The binder covers a mostly helical surface of a bacterial PIN domain-containing protein. One target helix runs through the site, with hydrophobic side chains and an exposed stretch of loop backbone at one end, and charged and polar groups around the other.

Target sequence: MILLDTCAIVWDALDRDRLTDNAKHAIARADENRALIISDISIWEISMLIKRSRVEVATTAANFVNLFLDSRNVTVIPISPEIAELSVNFGTNINNDPADRIIAATSIIHNAQLVTADTNLRQSGLIDTVW

Starting minibinder, 69 residues: QLEFVDFSSKEQGRARGEQVVAEVRARIGDLPAAKAEAQRLFDLAKPRYRKTAPGGAFFRVLAKFIIFQ

Backbone model:
Amino acid sequence: MILLDTCAIVWDALDRDRLTDNAKHAIARADENRALIISDISIWEISMLIKRSRVEVATTAANFVNLFLDSRNVTVIPISPEIAELSVNFGTNINNDPADRIIAATSIIHNAQLVTADTNLRQSGLIDTVW
Amino acid sequence: QLEFVDFSSKEQGRARGEQVVAEVRARIGDLPAAKAEAQRLFDLAKPRYRKTAPGGAFFRVLAKFIIFQ
Repeated sequence: MILLDTCAIVWDALDRDRLTDNAKHAIARADENRALIISDISIWEISMLIKRSRVEVATTAANFVNLFLDSRNVTVIPISPEIAELSVNFGTNINNDPADRIIAATSIIHNAQLVTADTNLRQSGLIDTVW
Repeated sequence: QLEFVDFSSKEQGRARGEQVVAEVRARIGDLPAAKAEAQRLFDLAKPRYRKTAPGGAFFRVLAKFIIFQ
């Protein structure tokens, strides 16, 4: 099972050359096996990135997300009570960004490898990452 | 004309998507209108080709055109 962080979603949709070969292979294999997941917090993050012009798109944030969901065999994982509880209890070994904490917790609870370029998540020692 | 031909591989799906985008761009000079047509074609193909490997490749090409400037 492969979980994408928010940047990996954006790069898979818009700029696949920013993904490593390992990330591309992990995404493609998980897509084929119906084992690709994202957190619903990433949907919110994408809307914020577009609102704040950190990601530039020619369509609405909602349409961007719907196009991605329709072009991949991906499951949206909700923030469960267990995910939320774990996310606030990491202490300082995961950075303070709520979205990073929720994504990391989702990776652990669902036993999924996380596709992420984020050096802090990759070096945390808590998460199985692919990059 | 812009109807889908059956395609059996990711490469054929990608190539068809590129052909469709090129045809839409050539036919519709106004970029916002060309993207609206690509969106229409995406939605039209979705019931038959969603969740297939060749269909996914086709859809990602169209989606990139719709989303990207």

From the binder's second helix, Q39 hydrogen-bonds to target N63, F42 rests on target L67 and D70, and K46 and R50 form salt bridges with D70. Its third helix lays A63 and I66 against target L67, and F59 and R60 against target S71. Binder I67 sits among target L14, V57, T59, F64 and L67 and shares a backbone hydrogen bond with target A58.

All structures and binding effects described here are predictions, not measurements. Substitutions are always in the binder, and each design is compared with the reference, the best design up to that point.

## Design 1: G56R

G56R outperforms the starting design in silico by a wide margin. Glycine, in the third helix, only grazes target S71. Arginine lies against target S71, R72 and N73 and reaches target D31, forming both a salt bridge and a hydrogen bond to its backbone. Binder R50 gains a hydrogen bond to the target L69 backbone, while binder K51 leaves N73 and binder R60 loses its own bridge to D31. Filling a nearly vacant spot with a complementary charge probably outweighs those losses. This design becomes the reference.

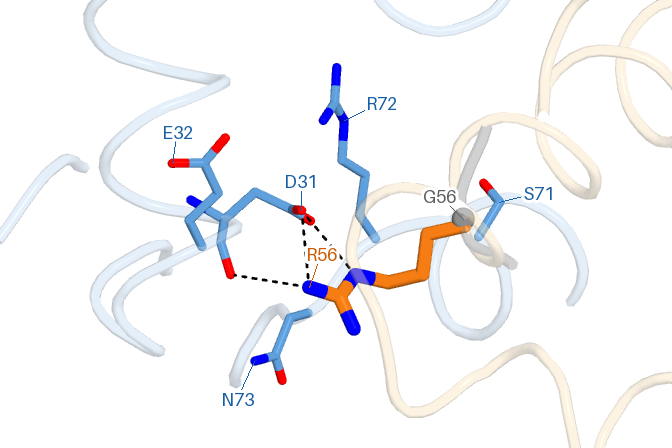
G56R, with the old side chain in gray, the new one in orange, and target D31, E32, S71, R72 and N73 in blue. The close-ups each come from a single predicted structure, whose polar contacts are dashed; the text follows the consensus of the predictions, so the two can differ.

## Design 2: K46H/R56L/F59Y

K46H/R56L/F59Y is predicted to bind far worse than the reference. No reliable bound structure emerges, so the new contacts are unknown. The substitutions remove the cations paired with target D70 and D31 and alter the ring beside target S71. Losing two salt bridges is a plausible cause, though the three effects cannot be separated.

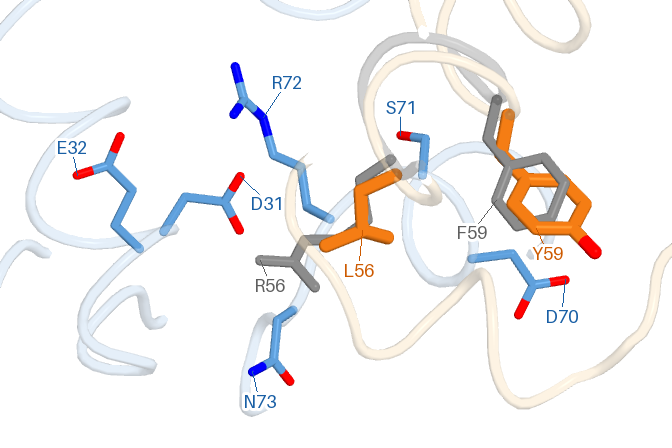
R56L and F59Y near target D31, D70, S71 and R72.

## Design 3: R25K/A33D/F42W

R25K/A33D/F42W underperforms heavily in silico, and its placement on the target is uncertain. Of the replaced residues, only F42 makes steady contact, with target L67 and D70. Tryptophan might crowd that spot, or aspartate at position 33 might destabilize the binder's second helix.

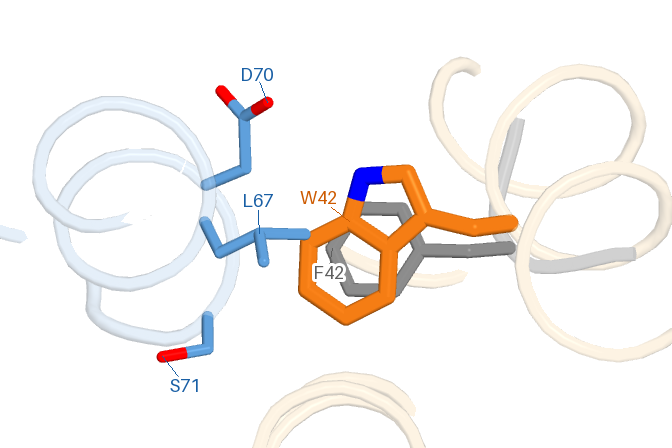
F42W beside target L67, D70 and S71.

## Design 4: R56Y

With R56Y alone, predicted binding is far worse. The complex cannot be modelled with confidence, but a neutral tyrosine cannot reproduce arginine's salt bridge to target D31. This suggests that bulk alone is not enough at binder position 56.

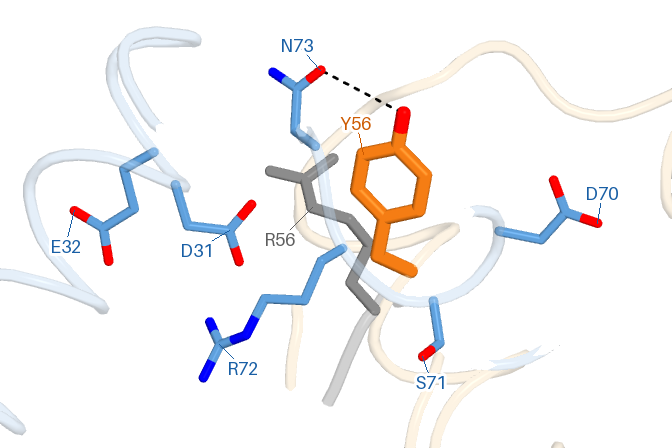
R56Y among target D31, S71, R72 and N73.

## Design 5: K46N

K46N also underperforms the reference greatly in silico, leaving no dependable picture of the complex. Lysine, in the second helix, lies against target D70 and pairs with its carboxylate. Asparagine is shorter and uncharged, so the position probably needs lysine's reach, its charge or both.

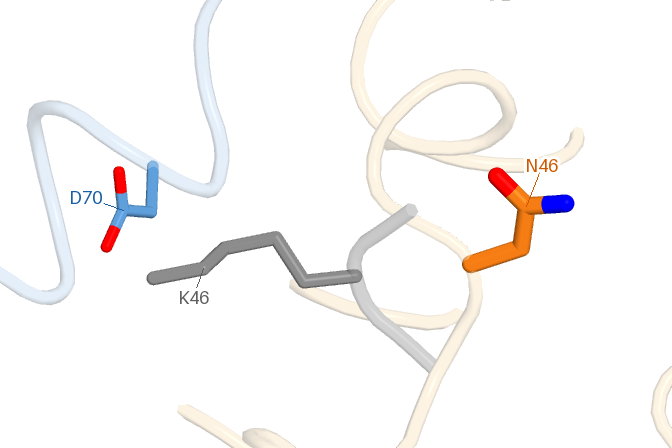
K46N overlaid on the reference pose, with target D70.

## Design 6: F68S

F68S is predicted to bind far better. In the binder's C-terminal tail, phenylalanine rests on target L14, whereas serine only brushes target L14 and A58. The contacts do not explain the gain. One possibility is that the large ring hinders the seating of the adjacent helix end. The new reference carries G56R and F68S.

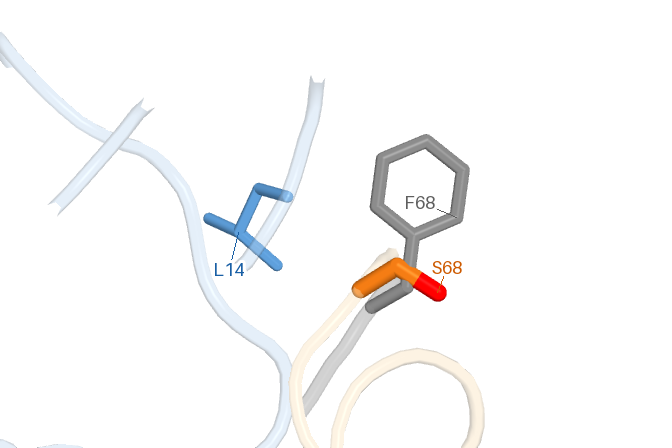
F68S next to target L14.

## Design 7: R56Y

On the new reference, R56Y again underperforms by a large margin in silico. This time the contacts can be read: tyrosine keeps those with target S71, R72 and N73 and adds target D70, but lacks the salt bridge to target D31. Binder R60 takes up that bridge, while binder R50 loses its packing against D70 and its hydrogen bond to the target L69 backbone. Pairing D31 from another position apparently does not replace the arrangement that R56 supports.

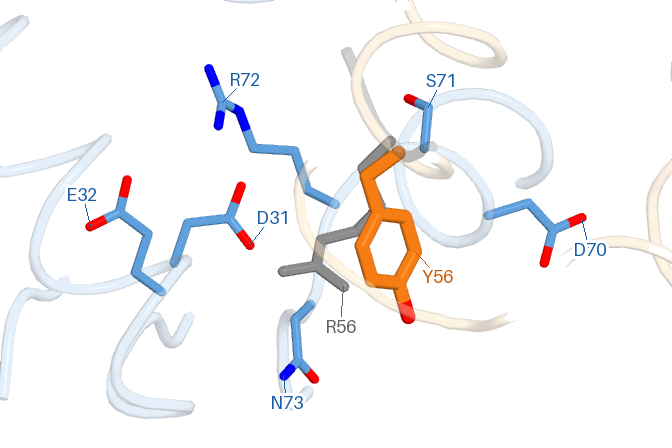
R56Y with target D31, D70, S71, R72 and N73.

## Design 8: R50P/F59I/A63P

Predicted binding is much worse for R50P/F59I/A63P, which has no trustworthy bound model. The arginine that engages target D70 and the target L69 backbone is gone, as is the ring against target S71. Proline also lacks the amide hydrogen that a helix needs, so one in each contact helix may distort the whole binding face.

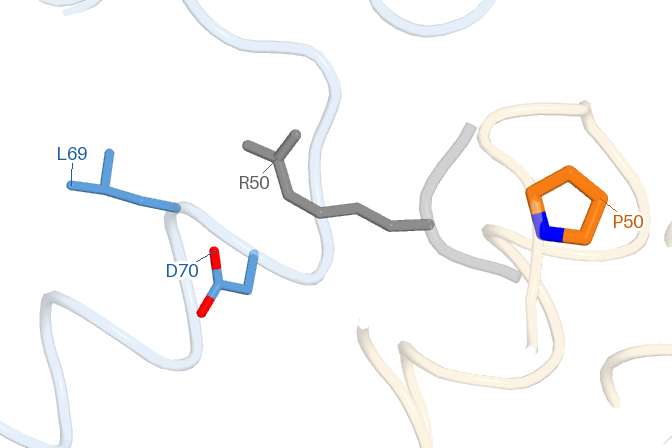
R50P superimposed on the reference pose, beside target L69 and D70.

## Design 9: I66M

I66M underperforms in silico. Both side chains meet target L67 from the third helix, so no change of partner accounts for the loss. Branched, relatively rigid isoleucine may fit there at a lower cost than flexible methionine.

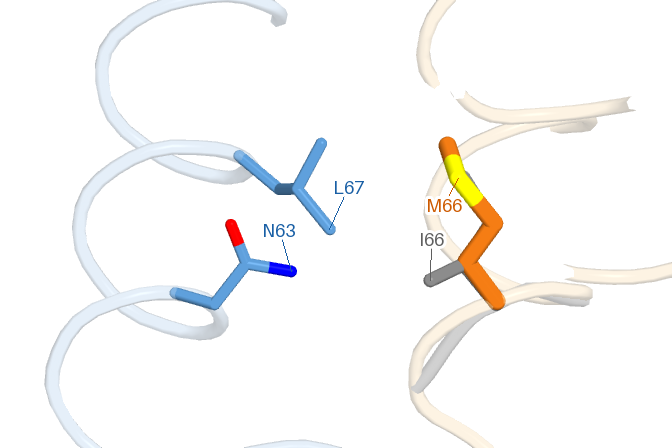
I66M near target N63 and L67.

## Design 10: K35E/Q39N/K46F

K35E/Q39N/K46F is expected to bind far worse, and its position on the target is unresolved. In the reference, these second-helix residues touch target A58, hydrogen-bond to target N63 and pair with target D70, respectively. Given the result for K46N, losing K46 could be enough, although the other substitutions may contribute.

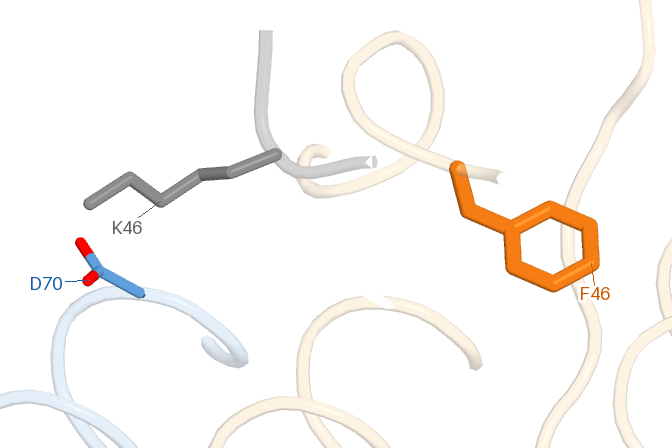
K46F laid onto the reference pose, with target D70.

## Design 11: E3K/F59L/S68Q

E3K/F59L/S68Q outperforms the reference in silico. Little changes locally: binder position 3 still has no steady contact, leucine meets target S71 as phenylalanine does, and glutamine skims target L14 and A58 as serine does. Binder F42 now also reaches S71, perhaps because the smaller leucine leaves it room, but no single substitution can be credited. All three join G56R in the new reference.

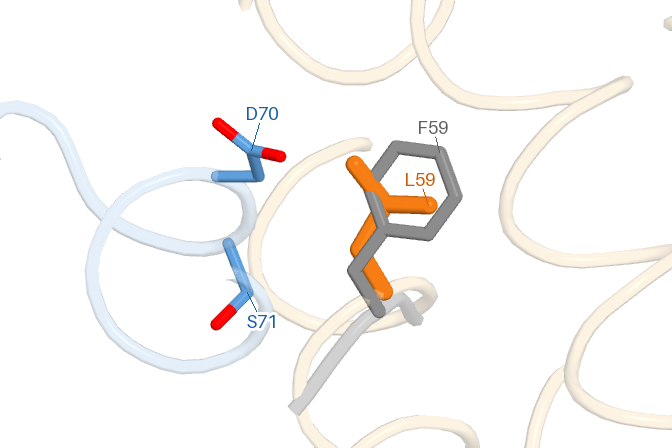
F59L beside target D70 and S71.

## Design 12: R50H/R56K/L59R

For R50H/R56K/L59R, the prediction is far worse binding. Binder R50 hydrogen-bonds to the backbone of target L69, D70 and R72, whereas histidine makes no lasting contact. Lysine at position 56 touches target N73 and bonds to the R72 backbone but misses target D31. Arginine at position 59 exchanges packing against target S71 for a bond to the D70 backbone.

Elsewhere, binder F42 leaves S71, and binder R60 gives up its S71 backbone bond and R72 packing to pair with target D12, near the like charge of target R16. The polar network seems to depend on side-chain geometry as well as positive charge.

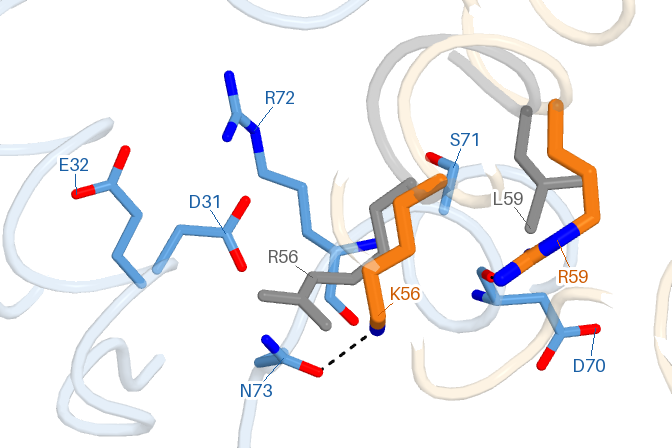
R56K and L59R among target D31, D70, S71, R72 and N73.

## Design 13: F42W/R50Y/I66V

F42W/R50Y/I66V is predicted to bind worse. Tryptophan stays on target L67 and D70 and hydrogen-bonds to target S71, while valine keeps the L67 contact. Tyrosine, however, only grazes D70 and makes none of arginine's backbone bonds. That loss is a likely cause, though it is not isolated. New contacts from binder R56 to the target D31 backbone and from binder A63 to L67 do not appear to compensate.

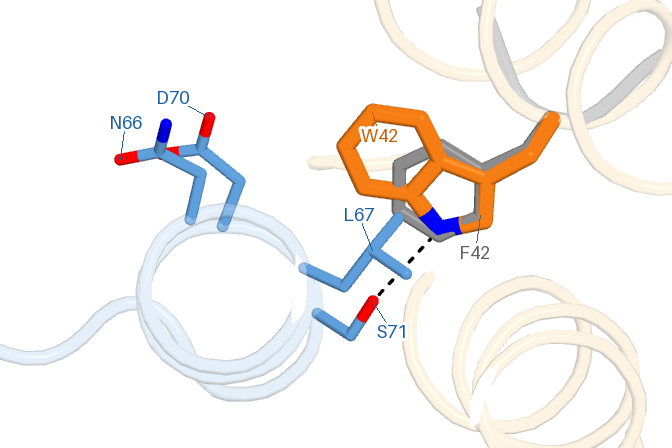
F42W with target N66, L67, D70 and S71.

## Design 14: K10P

K10P performs about the same as the reference in silico and is not carried forward. Proline removes the salt bridge between the binder's first helix and target E32 and supplies no steady contact in return. This ion pair seems to contribute little, unlike those made by binder K46 and R56.

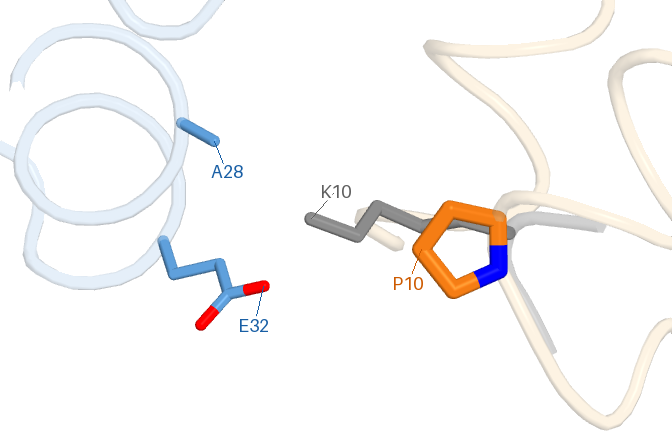
K10P near target A28 and E32.

## Design 15: R56F

R56F underperforms the reference in silico. Phenylalanine preserves the packing against target S71, R72 and N73, and binder A63 gains contact with target L67, but the link to target D31 disappears. As with tyrosine, a ring covers much of the same surface and probably falls short for want of the charged tip.

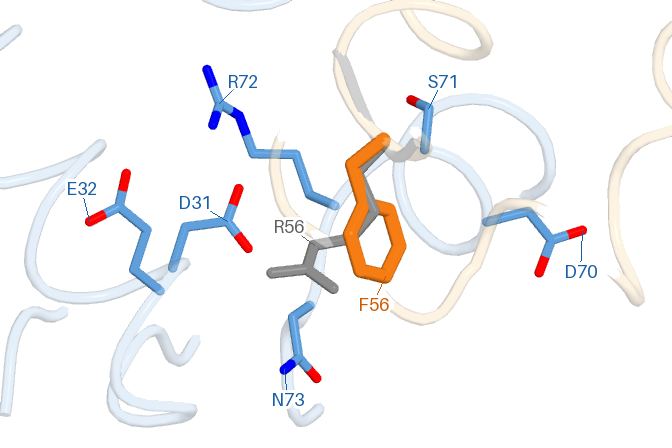
R56F among target D31, S71, R72 and N73.

## Design 16: F42Y

F42Y leaves predicted binding essentially unchanged. The ring remains on target L67 and D70, gaining a hydrogen bond to the L67 backbone while losing contact with target S71. These changes may offset each other, or the shared ring may do most of the work. The reference keeps phenylalanine.

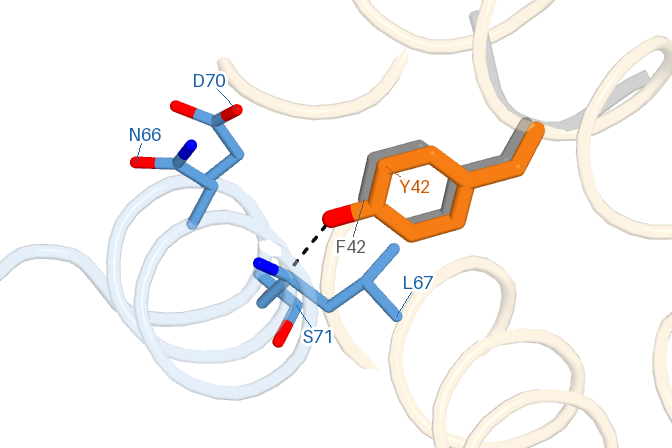
F42Y beside target N66, L67, D70 and S71.

## Design 17: R56K/R60F/I66Q

R56K/R60F/I66Q underperforms severely in silico and yields no well-defined complex. It replaces the arginine paired with target D31, removes the arginine bonded to the target S71 backbone, and puts a polar amide in place of the hydrocarbon against target L67. Any of these third-helix changes could contribute.

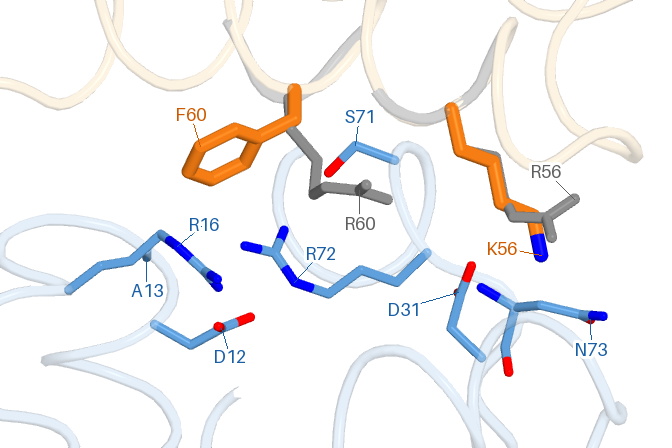
R56K and R60F overlaid on the reference pose, with target D12, R16, D31, S71 and R72.

## Design 18: K35Q

K35Q is predicted to bind about as well as the reference, which stays in place. Lysine leans on target A58, while glutamine makes only glancing contact, suggesting that neither this packing nor the charge matters much.

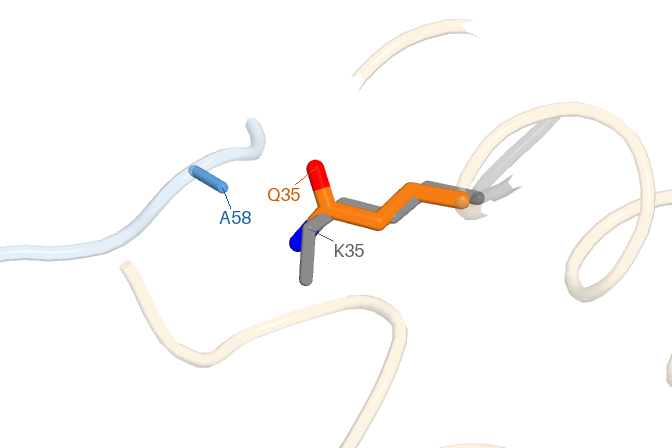
K35Q next to target A58.

## The preferred design and its interface

Design 11 is the best of the series and is predicted to bind far better than the start, with a confidently modelled interface. It differs from the start by E3K/G56R/F59L/F68Q.

Final sequence: QLKFVDFSSKEQGRARGEQVVAEVRARIGDLPAAKAEAQRLFDLAKPRYRKTAPGRAFLRVLAKFIIQQ

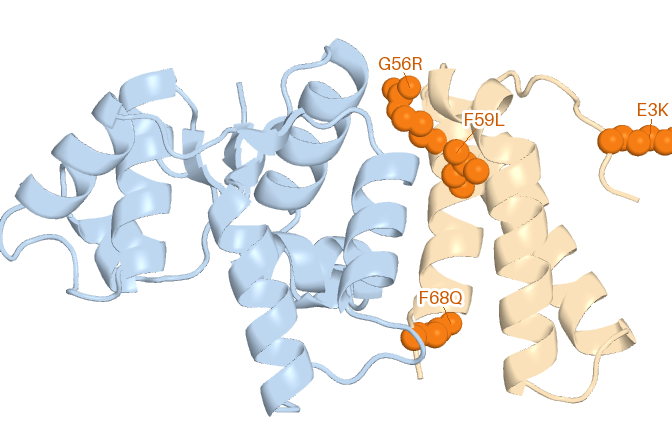
The final complex, with the target in pale blue, the binder in pale orange, and side chains that differ from the start as orange spheres.

At the polar end of the site, the predictions favor long, positively charged side chains in specific places. The clearest cases are binder R56, which pairs with target D31 while covering target S71, R72 and N73, and binder K46, which pairs with target D70. Binder R50 and R60 hydrogen-bond to the target backbone where its central helix ends. Both seem worth keeping, although they are only replaced alongside other residues.

Along the rest of the site, the predictions favor a close hydrophobic fit: phenylalanine or tyrosine at binder position 42 and isoleucine rather than methionine at 66, both against target L67. Leucine at binder position 59 is compatible with target S71. Binder I67 occupies the patch formed by target L14, V57, F64 and L67, and binder Q69 bonds to the target V57 backbone, though neither is varied here. At binder position 68, a polar residue making light contact is preferred to phenylalanine, while positions 10 and 35 each tolerate the single substitution tried.

The changes to avoid, on these predictions, are neutral residues at binder positions 46 and 56, a bulky hydrophobic ring at 68, and probably prolines within the two contact helices.